The target is a methyltransferase domain-containing protein from Bacteria candidate phyla.

Target sequence: MFKFGKKVNNKLLSLITLLPKNGEVLDLGSGLGANNIFLAKQGFKIACLDKDKEVIKRLKKAYPNINAVEKDILKFNFQEKKYNLVLALNVLHFFNSKDIKLIINNILRSLKKDGLFYLQVFSTKDSGYNKFLKSAKETEKNTFYSEKMRSFMHFFRKEELIKFFSKNRILEIEEKILKDSHPPRGKHKHAIIRILVRK

Starting binder sequence: GLSGSDDETDLDFPDDVMKEIEDFLKEYFKLANKAKKKGDKELIPKVEKGNKEFVKLVQKVAKDPNPDAEDVKKQLQKILDKIKN

Structure prediction before any mutation:
Amino acid sequence: MFKFGKKVNNKLLSLITLLPKNGEVLDLGSGLGANNIFLAKQGFKIACLDKDKEVIKRLKKAYPNINAVEKDILKFNFQEKKYNLVLALNVLHFFNSKDIKLIINNILRSLKKDGLFYLQVFSTKDSGYNKFLKSAKETEKNTFYSEKMRSFMHFFRKEELIKFFSKNRILEIEEKILKDSHPPRGKHKHAIIRILVRK
Amino acid sequence: GLSGSDDETDLDFPDDVMKEIEDFLKEYFKLANKAKKKGDKELIPKVEKGNKEFVKLVQKVAKDPNPDAEDVKKQLQKILDKIKN
């Protein structure tokens, strides 16, 4: 039996206290499902999206009350004014700028009044940024196409995200350099931007 | 950053600690919903302060390699007590 992830995003605990009881949540790029399982246990109505058919099959089998959908985010039908919270953790950096704008606009339309959007992406301060500059084709500013991954990688700047959400209320924005937990220590510098937006 | 490195922003609590957090959240949502429904001007700021204390506690516990579930329970109960009083 394949194990589901148990790690819950640390900011998720604080932001769910801002939601109504039994609120509706959409998780884009669900992965191993730890956040979705935790949210479901708290009584939230969870929909989650992943392209990986096996992830979705296992989630449906193990947790039938979670609405797990196998779908490309670019092809997903975002219902208007449906969600109290949309999560996009470590997902949007796999797209080019045009598609990022489209996805964000769809997410914002899918939020109910006072709904929350929580985003986590790679920063241009991530050590991977310089590695991509040396080894991959920069198709547009801070965006690379990786032949190995067969996808884009877009590294974000904090100012870029502030501009995206200039007509929304930014409740939190943080650019954070992550501690390298893998040996040899100090060889990798991971950097992320987290932003919490209220519609 | 494409490797499968551990993300220190994710929480990996022992089951007994996670249970205490879940029990707290159940009571917290009852209090927060009550405050909102009644427009309770005394309870609303206590809930907001309790939220901030909870977040701080969870972040501290996440950095502890061997957290004590009974100690976490006691600290969570103190937060609930402050909201109620």

Every structure and outcome here comes from computation, and none has been confirmed by experiment.

We begin with T9S/F29T, which trims the binder's loop residue Thr9 and replaces Phe29, in its first helix, with a small polar side chain. The starting design, our incumbent, has no reliable placement on the target, so neither residue has known partners. Computed against it, the variant is negative for binding. It too lacks a dependable pose, so contacts cannot explain the loss.

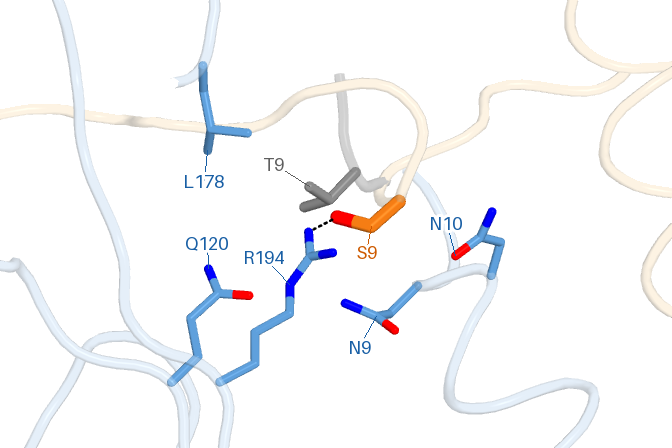
T9S near the target's Asn9, Asn10 and Arg194, with the old side chain gray, the new one orange and target residues blue. Only one of the repeated predictions is pictured each time, with dashes for its possible hydrogen bonds; some don't hold up in repeat predictions, and the text doesn't count them.

D6L exchanges the binder's acidic Asp6, in the loop, for a hydrophobic leucine. Its predicted effect on binding is essentially null. The placement remains uncertain, and we keep the incumbent.

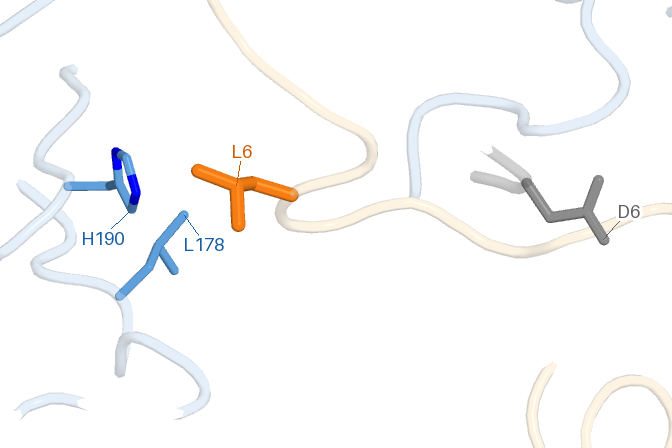
D6L with the target's Leu178 and His190, the old binder laid onto the new pose.

D12T/V55A removes a charge from the binder's loop and shrinks Val55 in its second helix. Engagement with the target likely remains steady. Again no trustworthy pose emerges, and neither mutation is kept.

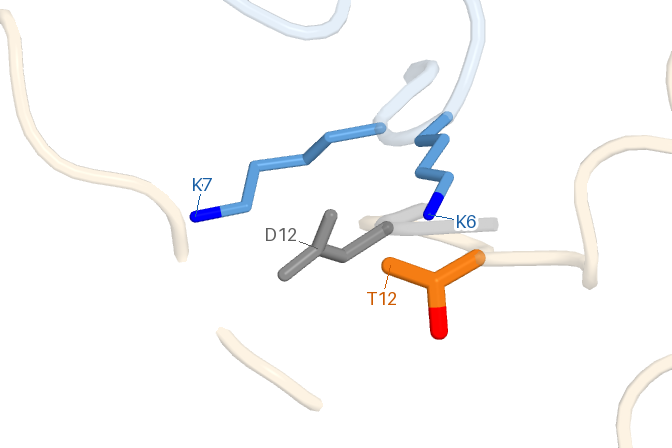
D12T with the target's Lys6 and Lys7.

E8P replaces the binder's loop residue Glu8 with proline, which restricts the backbone. This may leave the binder about as potent as the incumbent. Stiffening the loop here does not settle the pose, so we set it aside.

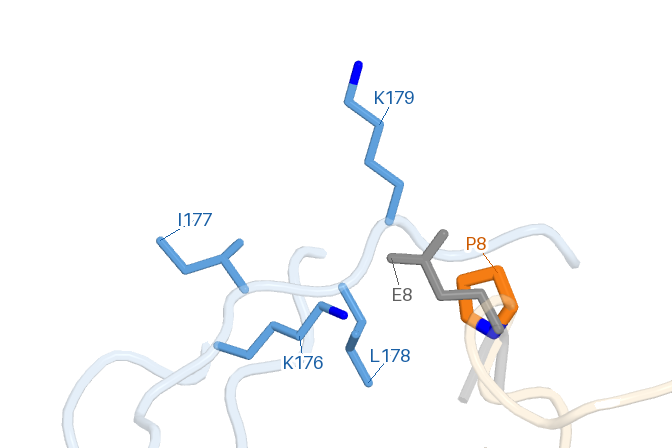
E8P with the target's Lys176, Ile177, Leu178 and Lys179.

D7F/T9Q puts an aromatic ring and a longer polar side chain into the same loop. The predicted verdict is unchanged binding. There are still no reliable contacts to interpret, and the incumbent stays.

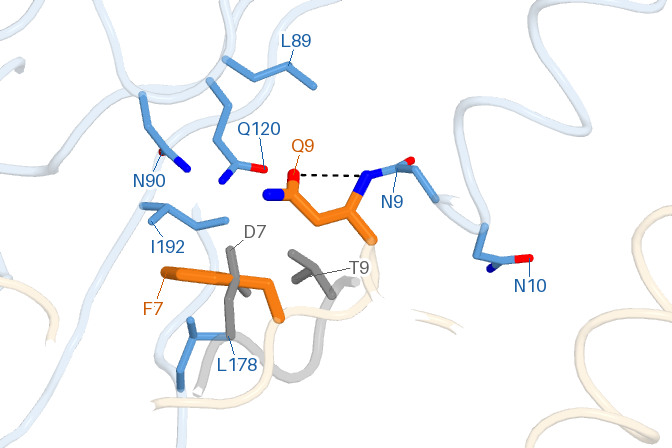
D7F/T9Q with the target's Asn9, Asn10, Asn90 and Leu178.

N51G/V58K alters the binder's second helix, stripping the side chain from Asn51 and making position 58 charged. The prediction places it below the incumbent. Glycine tends to destabilize helices, which could contribute, but with no credible pose we cannot assign blame.

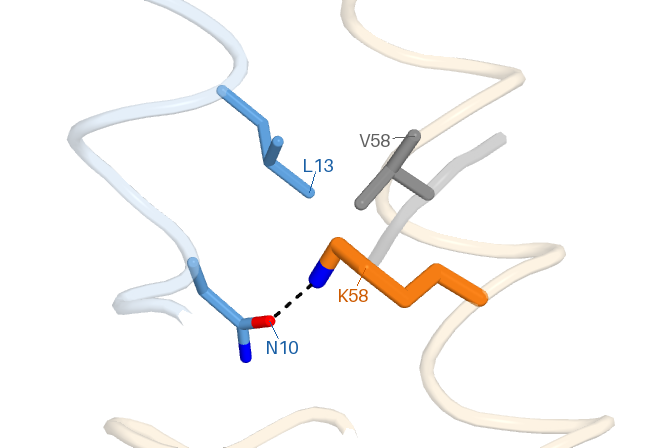
V58K with the target's Asn10 and Leu13.

D6E/D12S lengthens one acidic side chain in the binder's loop and neutralizes another. The computed outcome is flat for binding. The placement is still unresolved, and we continue from the starting design.

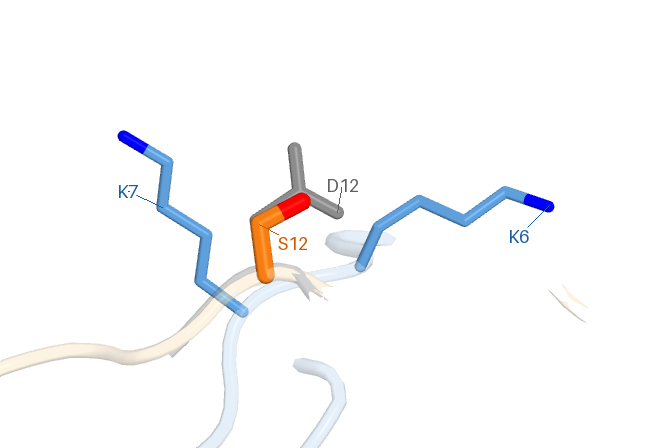
D6E/D12S, shown at position 12 with the target's Lys6 and Lys7.

N51R gives the binder's Asn51, which has no established partner, a long, positively charged side chain. The predicted effect on binding is strongly favorable. A defined pose appears, with Arg51 resting against Thr17 and Leu18 on a target helix. Arginine's long hydrocarbon stem probably reaches a surface that asparagine cannot. This single mutation gives us a new incumbent.

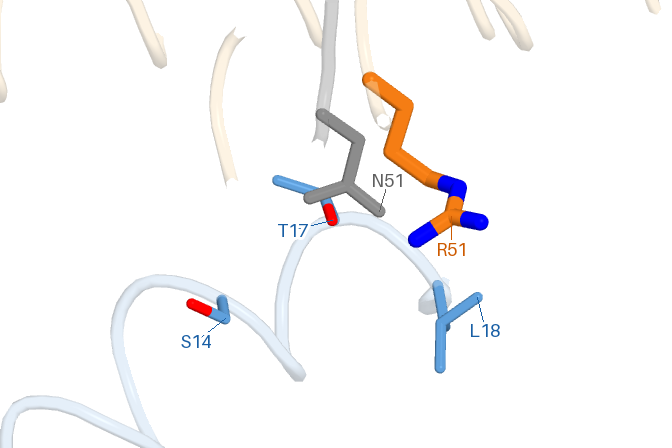
N51R with the target's Ser14, Thr17 and Leu18.

D7W/K30D changes the binder's Asp7, which grazes the target's Lys7 and Ser181, and its Lys30, in the first helix, which brushes the target's Lys21. Engagement likely intensifies, and both mutations carry forward. Asp30 forms a salt bridge with Lys21, while Trp7 finds no consistent partner in this model. The pose shifts, bringing the binder's Phe13 against the target's Asn10, its Met18 against Leu13, and its Glu22 into a backbone hydrogen bond with Gln42. Turning charge repulsion into attraction is a plausible cause, although the two mutations are not separated.

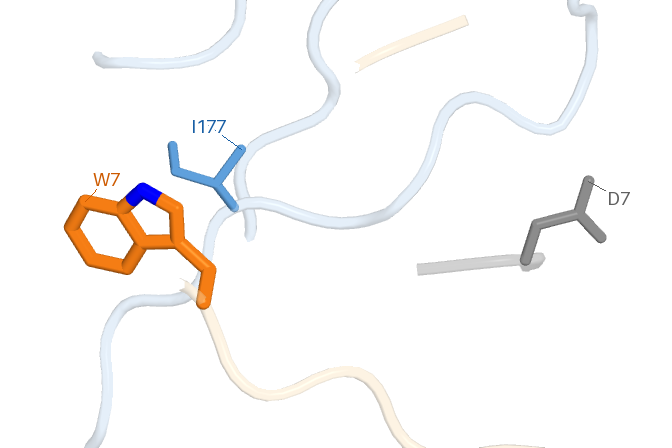
D7W with the target's Ile177, the old binder laid onto the new pose.

Now consider D10L/F29I. The binder's loop residue Asp10 lies against the target's Asn10 and pairs with Arg194, while its Phe29 nestles among the target's Ile16, Thr17, Lys21 and Phe44. The variant may be far less potent than the incumbent, and we discard it. The model can no longer place the binder reliably. Leucine cannot make the salt bridge and isoleucine lacks the broad ring, so either loss could be responsible.

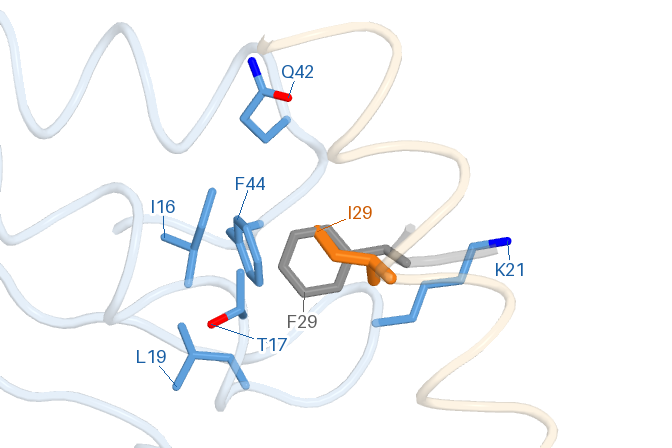
F29I with the target's Ile16, Thr17, Lys21 and Phe44.

L2H/E22W changes the binder's Leu2, a loop residue with no lasting contact, and Glu22 in the first helix, which touches the target's Phe38 and makes the backbone hydrogen bond with Gln42. The predicted verdict is reduced binding, so the incumbent stands. His2 stays unengaged, and Trp22 keeps both interactions and adds packing against Gln42 as the pose moves. These contacts do not explain the decline.

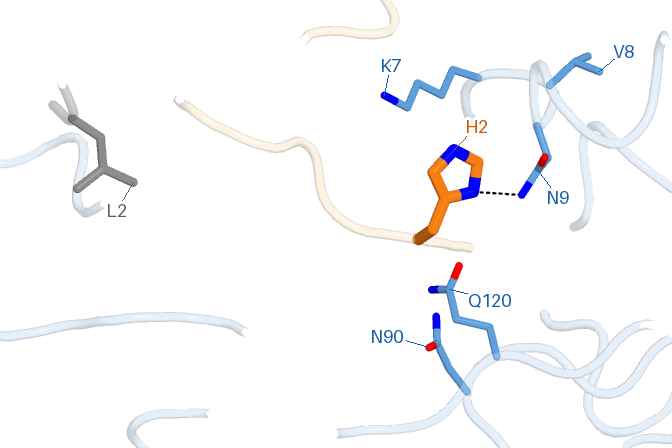
L2H with the target's Lys7, Val8 and Asn9, the old binder laid onto the new pose.

L2N/A62I makes that same Leu2 polar and enlarges the binder's Ala62, which only skims the target's Asn10 from the second helix. The prediction places it far below the incumbent, which we keep. The pose becomes unreliable. A branched isoleucine may crowd the interface where alanine fits, but the change at position 2 cannot be excluded.

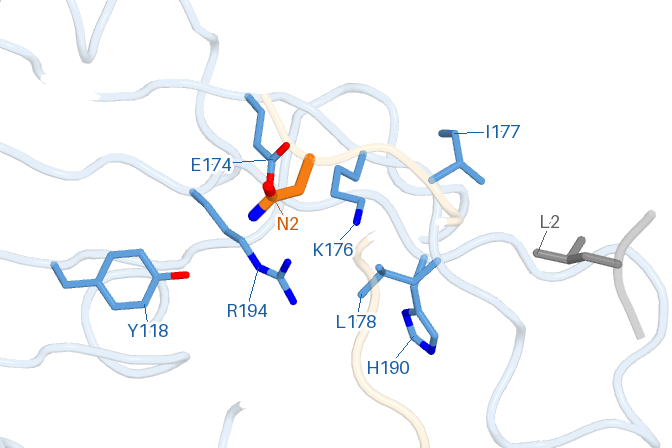
L2N with the target's Lys176, Leu178 and Arg194, the variant laid onto the earlier design's pose.

F54Y/K74R adds a hydroxyl to the binder's Phe54, which leans on the target's Thr17 from the second helix, and changes Lys74, which has no regular partner, in the third. The computed outcome is positive for binding, and this becomes the incumbent. In a shifted pose, Tyr54 keeps Thr17, packs against the target's Leu13 and hydrogen-bonds to that residue's backbone. Arg74 remains unengaged. Tyrosine is thus the likelier contributor, though it is not tested alone.

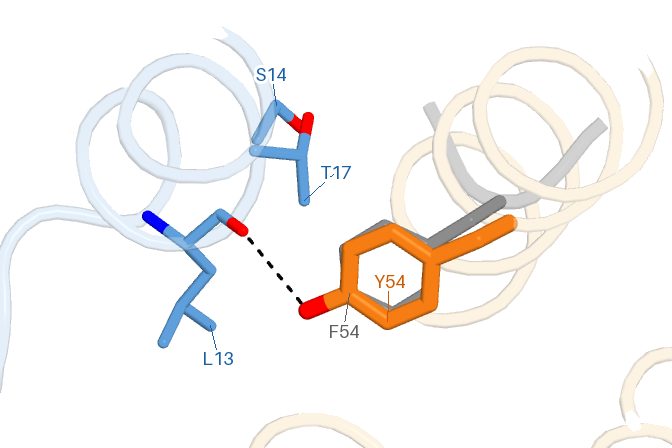
F54Y with the target's Leu13, Ser14 and Thr17.

E8P/V55I revisits the binder's Glu8, now in slight contact with the target's Asn90, and enlarges Val55, which sits against the target's Ser14. The predicted effect on binding is unfavorable, and neither mutation is kept. Pro8 has no stable contact, Ile55 still meets Ser14, and a change of pose brings the binder's Met18 onto the target's Val8. No obvious cause emerges from these contacts.

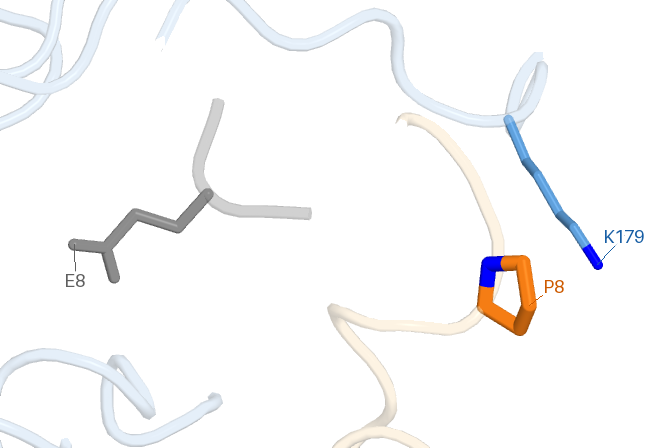
E8P with the target's Lys179, the old binder laid onto the new pose.

D12W/Y54I changes the binder's Asp12, which lies against the target's Lys7, and Tyr54, with its hold on Leu13 and Thr17. Engagement likely fades sharply, so we retain the incumbent. Ile54 loses steady contact and the pose shifts. The loop gains interactions: Trp12 covers the target's Gly5 and Lys7, Trp7 reaches Leu178, and the binder's Thr9 and Leu11 pair backbone to backbone with the target's Asn10 and Val8. But the links from Asp10 to Arg194, Met18 to Leu13 and Glu22 to Gln42 all disappear. The new loop contacts apparently cannot make up for these losses.

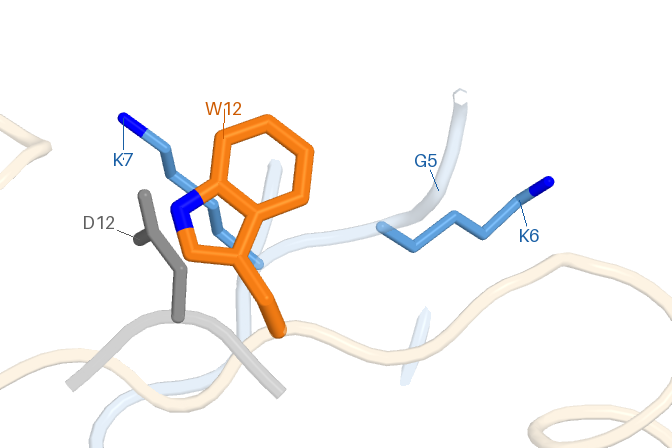
D12W with the target's Gly5, Lys6 and Lys7.

F29L swaps the binder's ring amid the target's Ile16, Thr17, Lys21 and Phe44 for a smaller aliphatic side chain. This may render the binder less potent, and the incumbent remains. Leu29 reaches only Phe44. As the pose shifts, the binder's Leu25 moves from the target's Gln42 to Ile16, its Tyr28 loses a hydrogen bond to the backbone of Thr17, and its Asp10 parts from Arg194. Because this mutation stands alone, we can infer that the ring helps seat the wider interface, consistent with the declines in the threonine and isoleucine variants.

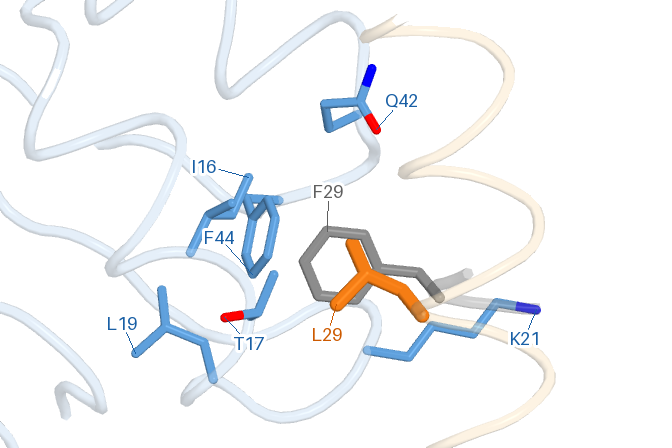
F29L with the target's Ile16, Thr17, Lys21 and Phe44.

D10E/N33D lengthens the binder's Asp10, which hydrogen-bonds to the target's Asn9 and pairs with Arg194, and adds a charge at Asn33, which touches the target's Lys21 from the first helix. The predicted verdict is unchanged binding, and the variant is not adopted. Glu10 keeps the salt bridge, but now packs against and hydrogen-bonds to the target's Asn10. Asp33 touches Lys21 without forming a salt bridge. The interactions seem to be mostly preserved, with little added.

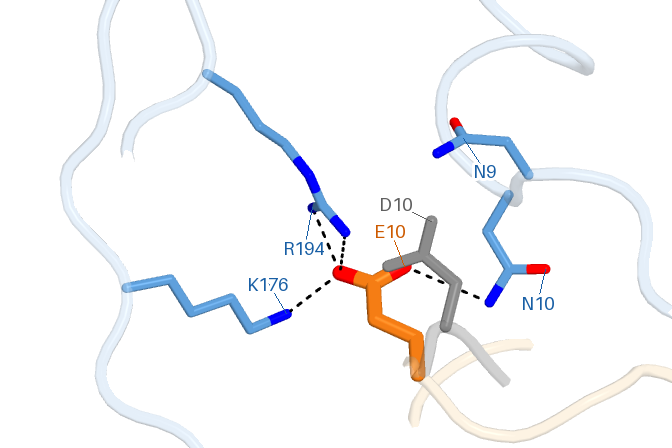
D10E with the target's Asn9, Asn10 and Arg194.

The best design overall carries D7W/K30D/N51R/F54Y/K74R. It is predicted to bind far better than the start, and its modelled interface is confident.

Final binder sequence: GLSGSDWETDLDFPDDVMKEIEDFLKEYFDLANKAKKKGDKELIPKVEKGRKEYVKLVQKVAKDPNPDAEDVKRQLQKILDKIKN

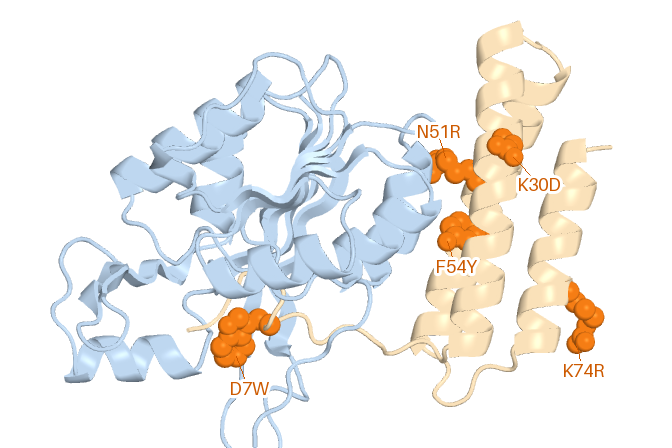
The final complex, with the target pale blue, the binder pale orange and side chains that differ from the start as orange spheres.

So what does this target want? The predictions favor a binder that covers its helical surface from Leu13 to Leu18 and the neighboring Phe38, Gln42 and Phe44. The clearest single-mutation evidence supports a long arginine at binder position 51, against Thr17 and Leu18, and a phenylalanine ring at 29. Paired mutations point to tyrosine at 54, offering both a ring and a hydrogen bond, and to acidic residues at 30 and 10, facing the target's Lys21 and Arg194.

Around these, the binder's hydrophobic Phe13, Met18, Ile21 and Val58 gather on the target's Leu13, its Leu25 covers Phe38 and Gln42, and its Tyr28 holds Thr17. In the final model, its Trp7 also rests against the target's Asn90, Phe122 and His190, though its own contribution is unknown.

The predictions argue against giving up the ring at binder position 29 and, less directly, against losing the ring at 54, removing the acid at 10 or adding bulk at 62. They also discourage large side chains that gain local contacts while the established ones slip away.